# Tuning a nanobody against a cyclic phosphodiesterase-like protein

The target is a cyclic phosphodiesterase-like protein from Candidatus Woesebacteria, possibly just one domain of it. The binding site spans a helix and a neighboring strand near the C-terminus.

Target sequence: MEKAYSLWITPNGEAKATLDSSVKDLSAKFHGPTFEPHMTLLGPIYGEIDEIVAKAGLLAKQIKPFQVSLGQIDFSTTYFQCVFVRVQTGTSLLTARSFAQKTFNDTTVFMPHISLYYGNDDIGQRKNIAKSINLPRLEFLADKIIVTPATQNPQEWEHLAEIPLGA

Starting nanobody: QVQLVESGGGLVQAEGSLRLSCLVSGDVSLKLLMGWYRQAPGKQREFVARISASGTAKYADSVRGRFTISKDNSKKTLYLQMGSLQPEDTAVYYCRLVRSDPYWGQGTQVTVSS

Computed backbone of the complex, before any changes:
């Protein structure tokens, strides 16, 4: 089976601290896993890691650092799209996604978000969890692409490479 | 510009040990995918070991348990500790840093005598 990887944009500074705390608090209260907050720019990408990292490097050169602003708390119906905060769409984000799609020949639909909780809870419980979350308006400067394994176990989501944007 | 300089190779008896170093110079972070490759006479260059930005190591089956890759981000140095060396490990060993343009060192010769 060919291995899969993801390209992440990760929060930093106060946004990271706040999102880390939210993930930990929700994990403690509702018994989901802990994990690093991230927005998946593109994934899964199948192939050899050296080639994927090299292509991610080419991609990163095309993207200048850009502001990321978070929106409303929302929920959905799958394990990995359970309870999350939406990332507001803007020209820079959509351009970055478009470059990523071209680099890796991807055609999947983009729903930018940062997960706060993973689980198999029913819709009613997901709504309750979402309503319990109070996040301030968060924003951060996206300044790197992180390459990670795209596995189903968050404990395996290490940073394989951290690639500065615009470099 | 980025440069990789290997050192620590040499002649060693079978079952001996060597530690290779790779000094990375230039404006680059070691939070990238890095590794060691080797090329024996008349053979293709082959993967030996790699280490991720987070520090997780992977090894070729032929060296697992005998070699250890590590790095020191503050010294900008990648290491390969080689133990239980066998004549089959004789090769030029190359350091690699993976970016948009892959970087290779010049190589350091390791010769294991029987």
């Amino acid at each position: 089976m060919e291995k899969a990887y993801s390209l992440w944009i990760t929060p930093n500074g106060e946004a990271k601290a706040t999102l880390d705390s939210s993930v930990k608090d929700l994990s403690a209260k509702f018994h989901g896993p802990t994990f690093e907050p991230h927005m998946t720019l593109l994934g899964p990408i199948y192939g050899e890691i050296d080639e994927i990292v090299a292509k991610a490097g080419l991609l990163a050169k095309q993207i200048k650092p850009f502001q990321v602003s978070l929106g409303q708390i929302d929920f959905s119906t799958t394990y990995f799209q359970c309870v999350f905060v939406r990332v507001q769409t803007g020209t820079s984000l959509l351009t970055a996604r478009s470059f990523a799609q071209k680099t890796f020949n991807d055609t999947t639909v983009f729903m930018p978000h940062i997960s706060l909780y993973y689980g198999n809870d029913d819709i009613g419980q997901r709504k309750n969890i979402a309503k319990s979350i109070n996040l301030p308006r968060l924003e951060f400067l996206a300044d790197k692409i992180i390459v990670t394994p795209a596995t189903q176990n968050p404990q395996e989501w290490e940073h394989l490479a951290e690639i500065p944007l615009g470099a | 510009q980025v440069q990789l300089v290997e050192s620590g190779g040499g002649l060693v008896q079978a079952e001996g040990s060597l530690r290779l170093s790779c000094l990375v110079s230039g404006d680059v972070s070691l939070k990238l995918l890095m590794g060691w490759y080797r090329q024996a006479p008349g053979k293709q260059r082959e993967f030996v070991a790699r280490i991720s930005a987070s520090g997780t190591a992977k090894y070729a089956d032929s060296v697992r348990g005998r070699f250890t890759i590590s790095k020191d981000n503050s010294k900008k140095t990648l290491y390969l500790q080689m133990g239980s060396l066998q004549p089959e490990d004789t090769a030029v060993y190359y350091c690699r840093l993976v970016r948009s343009d892959p970087y290779w060192g010049q190589g350091t010769q390791v010769t294991v005598s029987s």

Residues are numbered sequentially along each chain, not by an antibody scheme. All structures and binding effects here are computed predictions, not measurements.

At the start, the binder's CDR1 and CDR2 loops meet the target's strand and the loop leading into it, from Glu158 to Glu162. CDR3 lies against the helix, where binder Arg96 forms a salt bridge with target Asp50. Each candidate is built from, and compared with, the best design so far: the parent.

## 1. S54A, R99Y and D101Q

Problem: Do these replacements weaken or strengthen the predicted association with the target?

Solution: They strengthen it. In CDR3, Arg99 only grazes target Ala54, whereas Tyr99 packs against target Lys61 and Ile163, whose hydrocarbon portions suit an aromatic ring. Binder Val98 also gains packing on target Ala54, while position 101 stays peripheral. In CDR2, the new alanine keeps the backbone hydrogen bond to target His159 but loses serine's other contacts there.

Tyrosine is a plausible source of the gain, though the replacements are not tested separately here. All three go into the new parent.

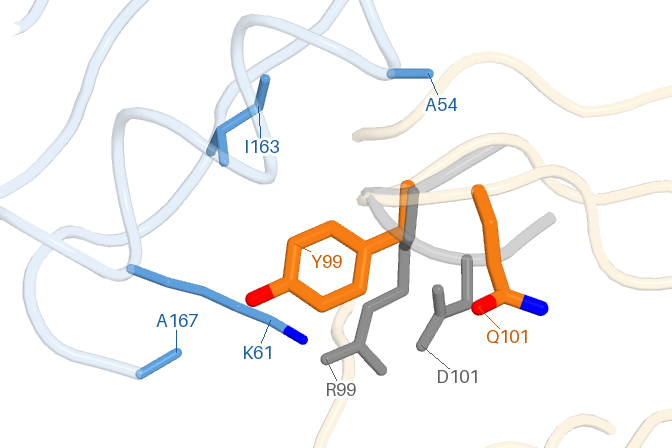
R99Y and D101Q near target Ala54, Lys61, Ile163 and Ala167, with old side chains gray, new ones orange and target residues blue. In every panel, a dashed line is a polar contact in that particular model; a bond that most other predictions lack is treated as absent in the text.

## 2. S29K

Problem: Is the S29K candidate predicted to bind more or less avidly than the parent?

Solution: Less avidly. Neither serine nor lysine at this CDR1 position makes steady contact with the target. Binder Tyr99 loses its packing on target Lys61, but the contacts do not explain how that follows. Ser29 stays.

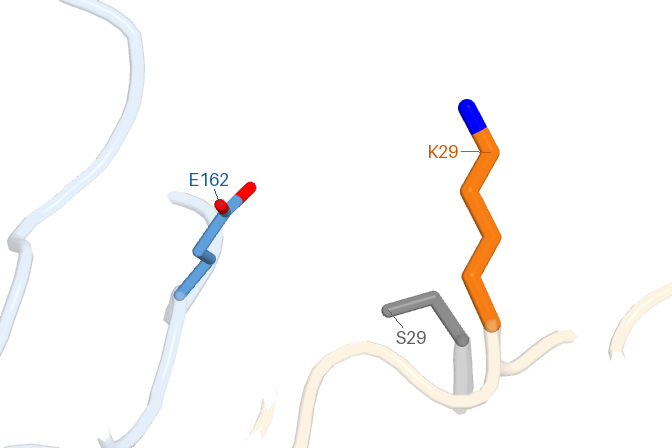
S29K, shown with target Glu162.

## 3. K31R, S52Q and A53Y

Problem: Would these replacements make a stronger or a weaker candidate?

Solution: A much weaker one, the prediction suggests, with no reliable binding pose. In the parent, binder Lys31 pairs its backbone with target Glu162, Ser52 hydrogen-bonds to target Glu158, and Ala53 nestles against target His159 and Ala161. Larger side chains may crowd this close approach to the strand, although no single replacement can be blamed. The parent stands.

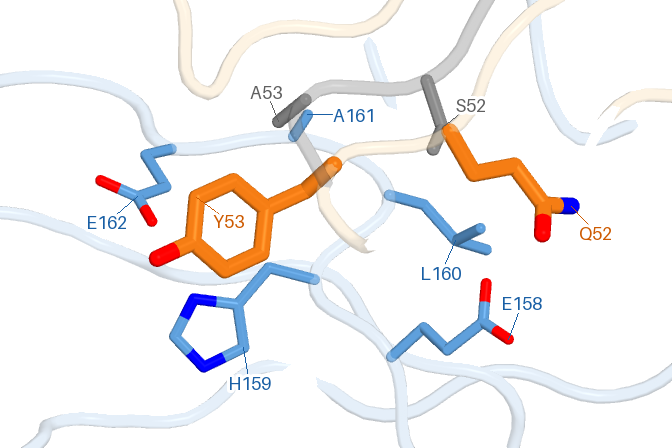
A53Y and S52Q beside target residues Glu158 through Glu162.

## 4. S100G

Problem: Claim: the S100G candidate is a better predicted binder than the parent. Agree or disagree?

Solution: Disagree; it is predicted to bind far worse. Ser100 in CDR3 rests on target Gly57, Leu58 and Lys61 and hydrogen-bonds to that lysine. Glycine only brushes the helix, and binder Tyr99 also loses contact with Lys61. Removing the side chain probably costs an anchor and may loosen the loop. Serine is retained.

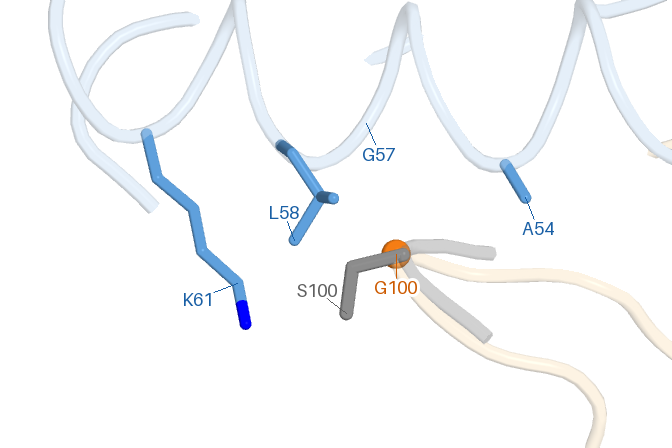
S100G against target Ala54, Gly57, Leu58 and Lys61.

## 5. A54S

Problem: Does A54S in the binder help or hurt predicted binding?

Solution: It helps. Alanine offers only a backbone hydrogen bond to target His159. Restoring serine adds packing and a further hydrogen bond to that residue's backbone, a natural job for a small hydroxyl group. This suggests that candidate 1 improved despite S54A, through its CDR3 replacements. This candidate becomes the parent.

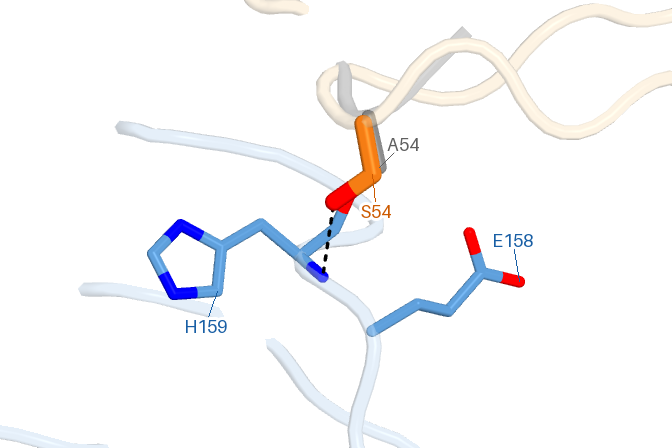
A54S in the binder, beside target Glu158 and His159.

## 6. T56S

Problem: Does T56S weaken or strengthen the modelled association?

Solution: It does neither. Thr56 in CDR2 packs on target Glu158 and hydrogen-bonds to it, while serine makes only glancing contact. Those interactions appear dispensable, perhaps because binder Ser52 also engages Glu158. The parent keeps threonine.

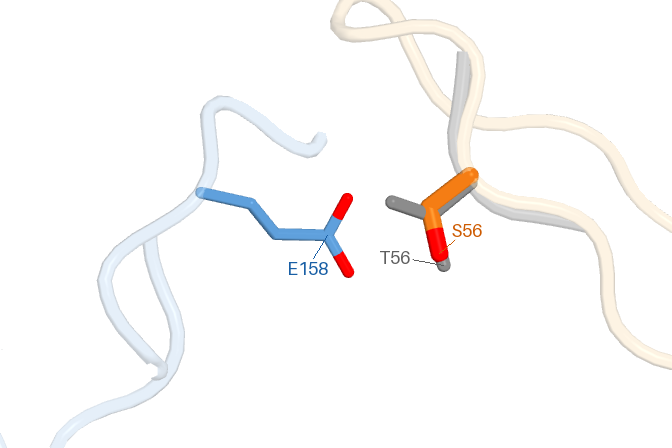
T56S next to target Glu158.

## 7. A53L

Problem: Is the A53L candidate expected to bind more or less avidly than the parent?

Solution: Far less avidly, and no convincing pose emerges. Binder Ala53 makes backbone hydrogen bonds with target His159 and Leu160 while packing on His159 and Ala161. Backbones this close probably leave room for a methyl group but little more, which also fits the tyrosine in candidate 3. Alanine stays.

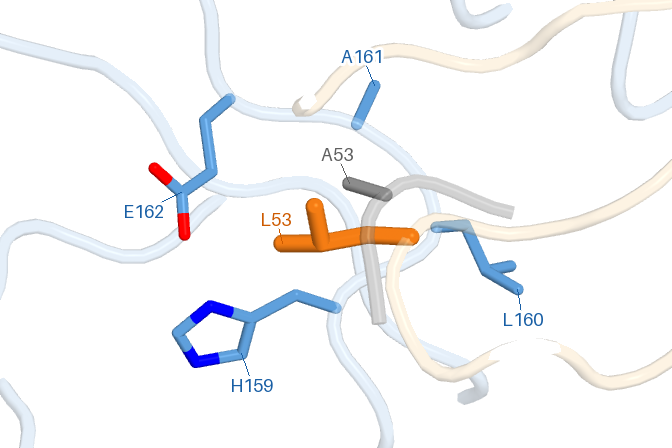
A53L beside target His159, Leu160, Ala161 and Glu162.

## 8. Y99W

Problem: Would Y99W make a stronger or a weaker candidate?

Solution: Neither; it seems equivalent in the model. Binder Tyr99 lies on target Lys61 and Ile163, whereas tryptophan packs on target Ala167 instead. The larger ring apparently trades one nonpolar surface for another. Tyrosine remains.

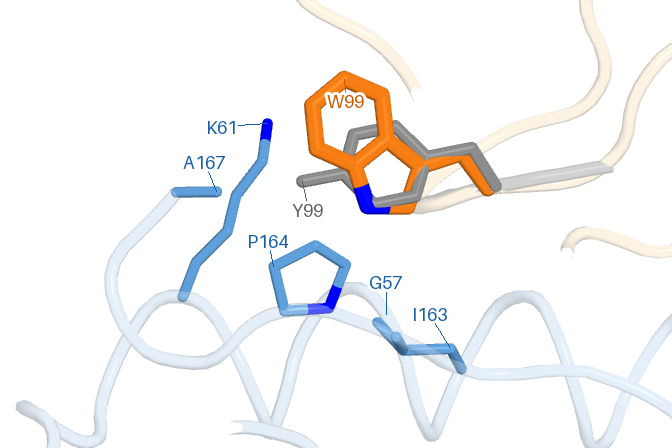
Y99W among target Gly57, Lys61, Ile163, Pro164 and Ala167.

## 9. S52D

Problem: Claim: S52D improves on the parent's predicted binding. Agree or disagree?

Solution: Disagree; the computed binding is much worse. Aspartate preserves binder Ser52's packing on target Leu160, but swaps its hydrogen bond to target Glu158 for a close encounter between negative charges. Binder Thr56 loses its hold on Glu158 too. Repulsion is the likely cause, and the parent is unchanged.

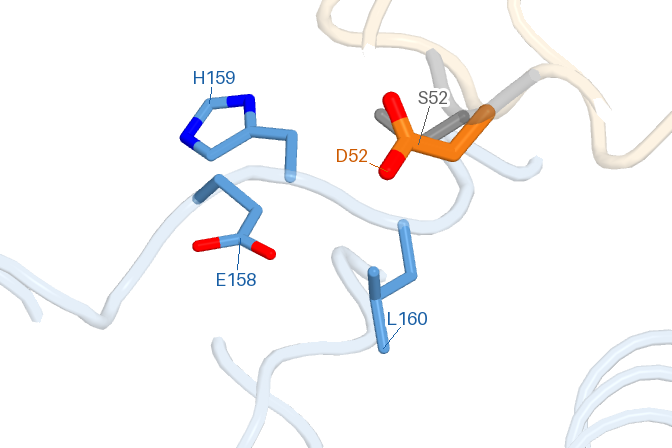
S52D near target Glu158, His159 and Leu160.

## 10. R50Q

Problem: Does R50Q help or hurt predicted binding?

Solution: Neither. Arg50 in CDR2 only skims target Ile49 and Asp50, and glutamine makes no lasting contact. Binder Ser100 also loses its packing on target Lys61, with no evident cost. The arginine forms no salt bridge with the nearby acid, which may be why its charge is expendable. The replacement is not adopted.

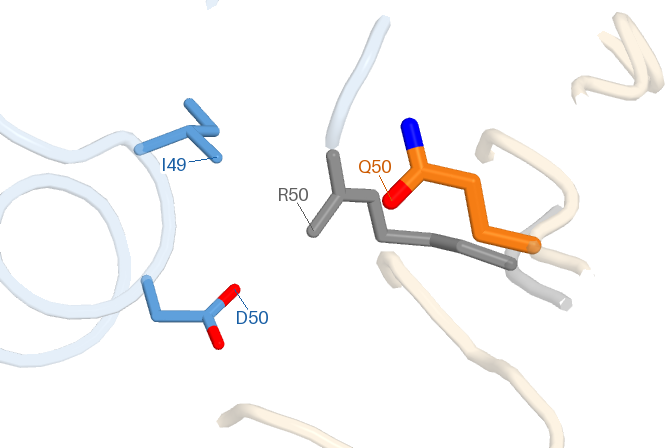
R50Q near target Ile49 and Asp50.

## 11. K31F, L32N and T56S

Problem: Do these replacements weaken or strengthen the computed association?

Solution: They weaken it greatly, though the contacts change little. Binder Phe31 keeps lysine's backbone hydrogen bond and packing with target Glu162, and position 32 still only grazes the strand. Ser56 loosens its contact with target Glu158, and binder Tyr99 comes off target Ile163.

Since T56S alone is neutral, suspicion falls on the CDR1 pair. Losing a positive charge beside Glu162 could matter, as could losing a leucine that may support the loop. None of the three is kept.

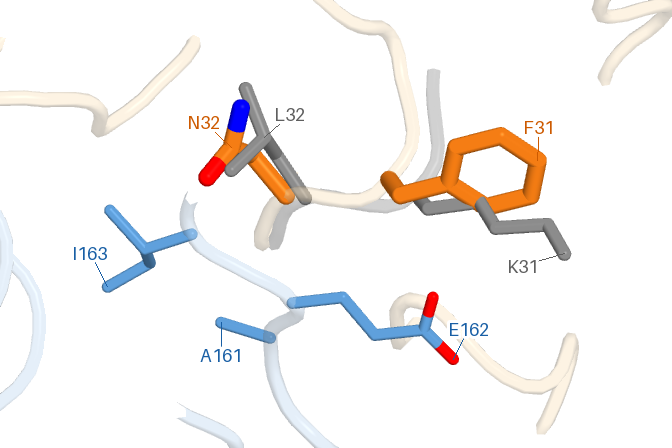
K31F and L32N alongside target Ala161, Glu162 and Ile163.

## 12. L33I

Problem: Is the L33I candidate predicted to bind more or less avidly than the parent?

Solution: About equally avidly. Both side chains at this CDR1 position pack on target Ile49, so either branched hydrocarbon seems to serve. Binder Ser100 loses its packing on target Lys61 without apparent penalty. Leucine stays.

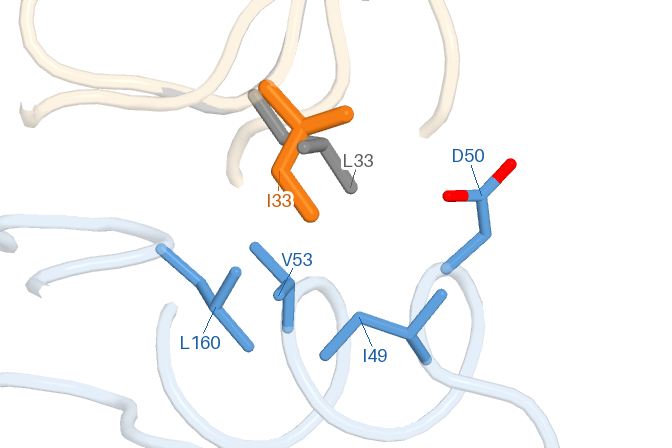
L33I near target Ile49, Asp50, Val53 and Leu160.

## 13. Y99F, S100P and Q101D

Problem: Would these CDR3 replacements make a stronger or a weaker candidate?

Solution: Far weaker, by prediction. Phe99 keeps contact with target Ile163 but not Lys61. Pro100 still packs on the helix but loses serine's hydrogen bond to Lys61, and Asp101 has no steady partner. Elsewhere, binder Leu32 gains packing on target Ile163 and binder Tyr37 a hydrogen bond to target Asp50, without rescuing the candidate.

A poorer grip on Lys61 or proline's backbone constraint may be responsible, but the effects cannot be separated. The parent stands.

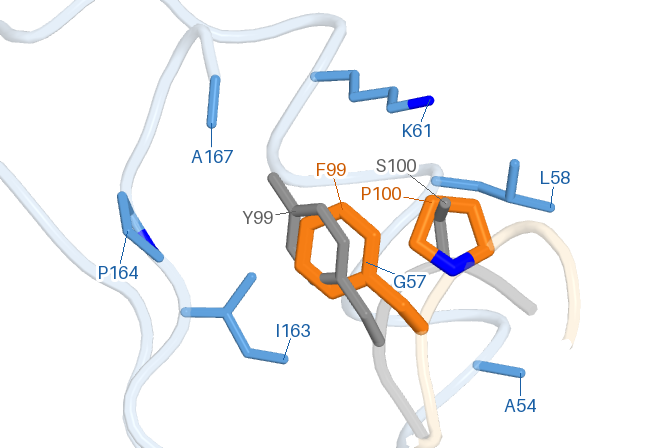
S100P and Y99F near target Gly57, Leu58, Lys61 and Ile163.

## 14. S100D

Problem: Claim: the S100D candidate is a better predicted binder than the parent. Agree or disagree?

Solution: Agree, it is predicted to bind better. Binder Asp100 keeps serine's packing on target Gly57, Leu58 and Lys61, and turns the hydrogen bond to Lys61 into a salt bridge. A short acidic side chain seems to supply both fit and complementary charge. Glycine and proline, in the poorer candidates, have no polar side chain to offer that lysine. This is the new parent.

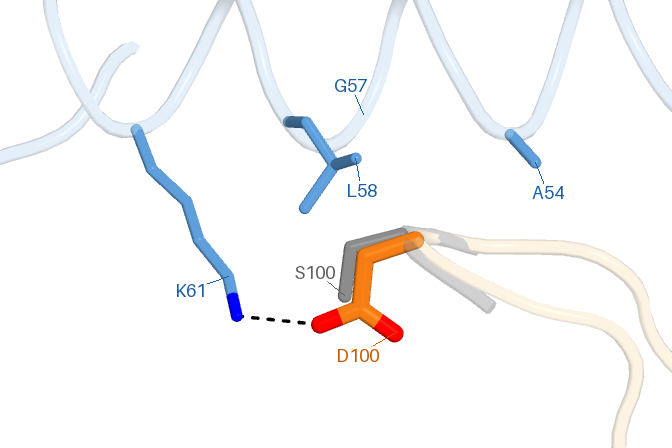
S100D against target Ala54, Gly57, Leu58 and Lys61.

## 15. A53L with Asp100 in place

Problem: Does A53L help or hurt predicted binding in this parent?

Solution: It hurts badly, again leaving no dependable pose. Binder Ala53 hydrogen-bonds through its backbone to target His159 and Leu160 and fits against His159 and Ala161. The new CDR3 salt bridge apparently cannot compensate for crowding here. Alanine is kept.

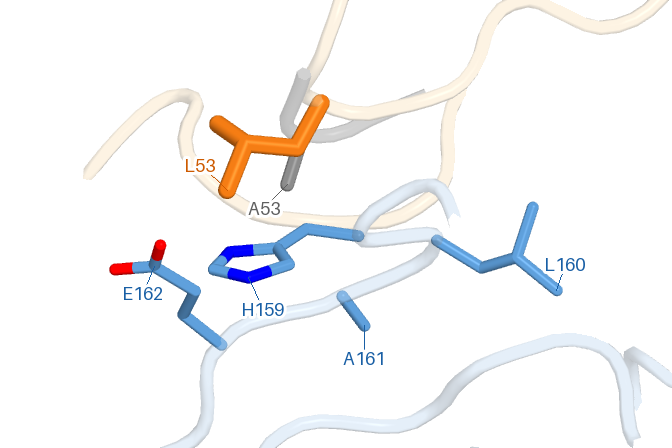
A53L at target residues His159 through Glu162.

## The final design

Candidate 14 is the best overall, carrying R99Y, S100D and D101Q relative to the start. It is predicted to bind far better than the starting nanobody, and its interface is modelled with confidence.

Final sequence: QVQLVESGGGLVQAEGSLRLSCLVSGDVSLKLLMGWYRQAPGKQREFVARISASGTAKYADSVRGRFTISKDNSKKTLYLQMGSLQPEDTAVYYCRLVYDQPYWGQGTQVTVSS

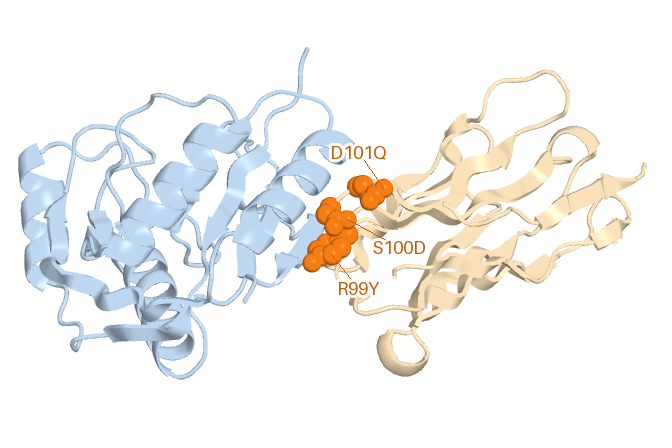
The final complex, with the target pale blue, the binder pale orange and side chains that differ from the start as orange spheres.

## What this target wants

Along the strand and its preceding loop, the predictions favor a close backbone fit made with small CDR2 residues. That means binder Ser52 for hydrogen bonding to target Glu158, Ala53 for the snug fit at His159 to Ala161, and Ser54 for the His159 backbone. Binder Lys31 adds backbone pairing and, in the final model, a salt bridge with target Glu162.

On the helix side, they favor an aromatic residue at binder position 99, tyrosine or tryptophan, and aspartate at 100 facing target Lys61. Binder Arg96 and Val98, never varied, hold the region around target Asp50 and Val53, while leucine or isoleucine at 33 covers target Ile49. Binder positions 50 and 56 tolerate the replacements tried.

The predictions argue against bulk at binder position 53, negative charge at 52, and glycine at 100. Lysine at 29 also fares worse, and the combinations that alter positions 31 and 32 or put proline at 100 call for caution.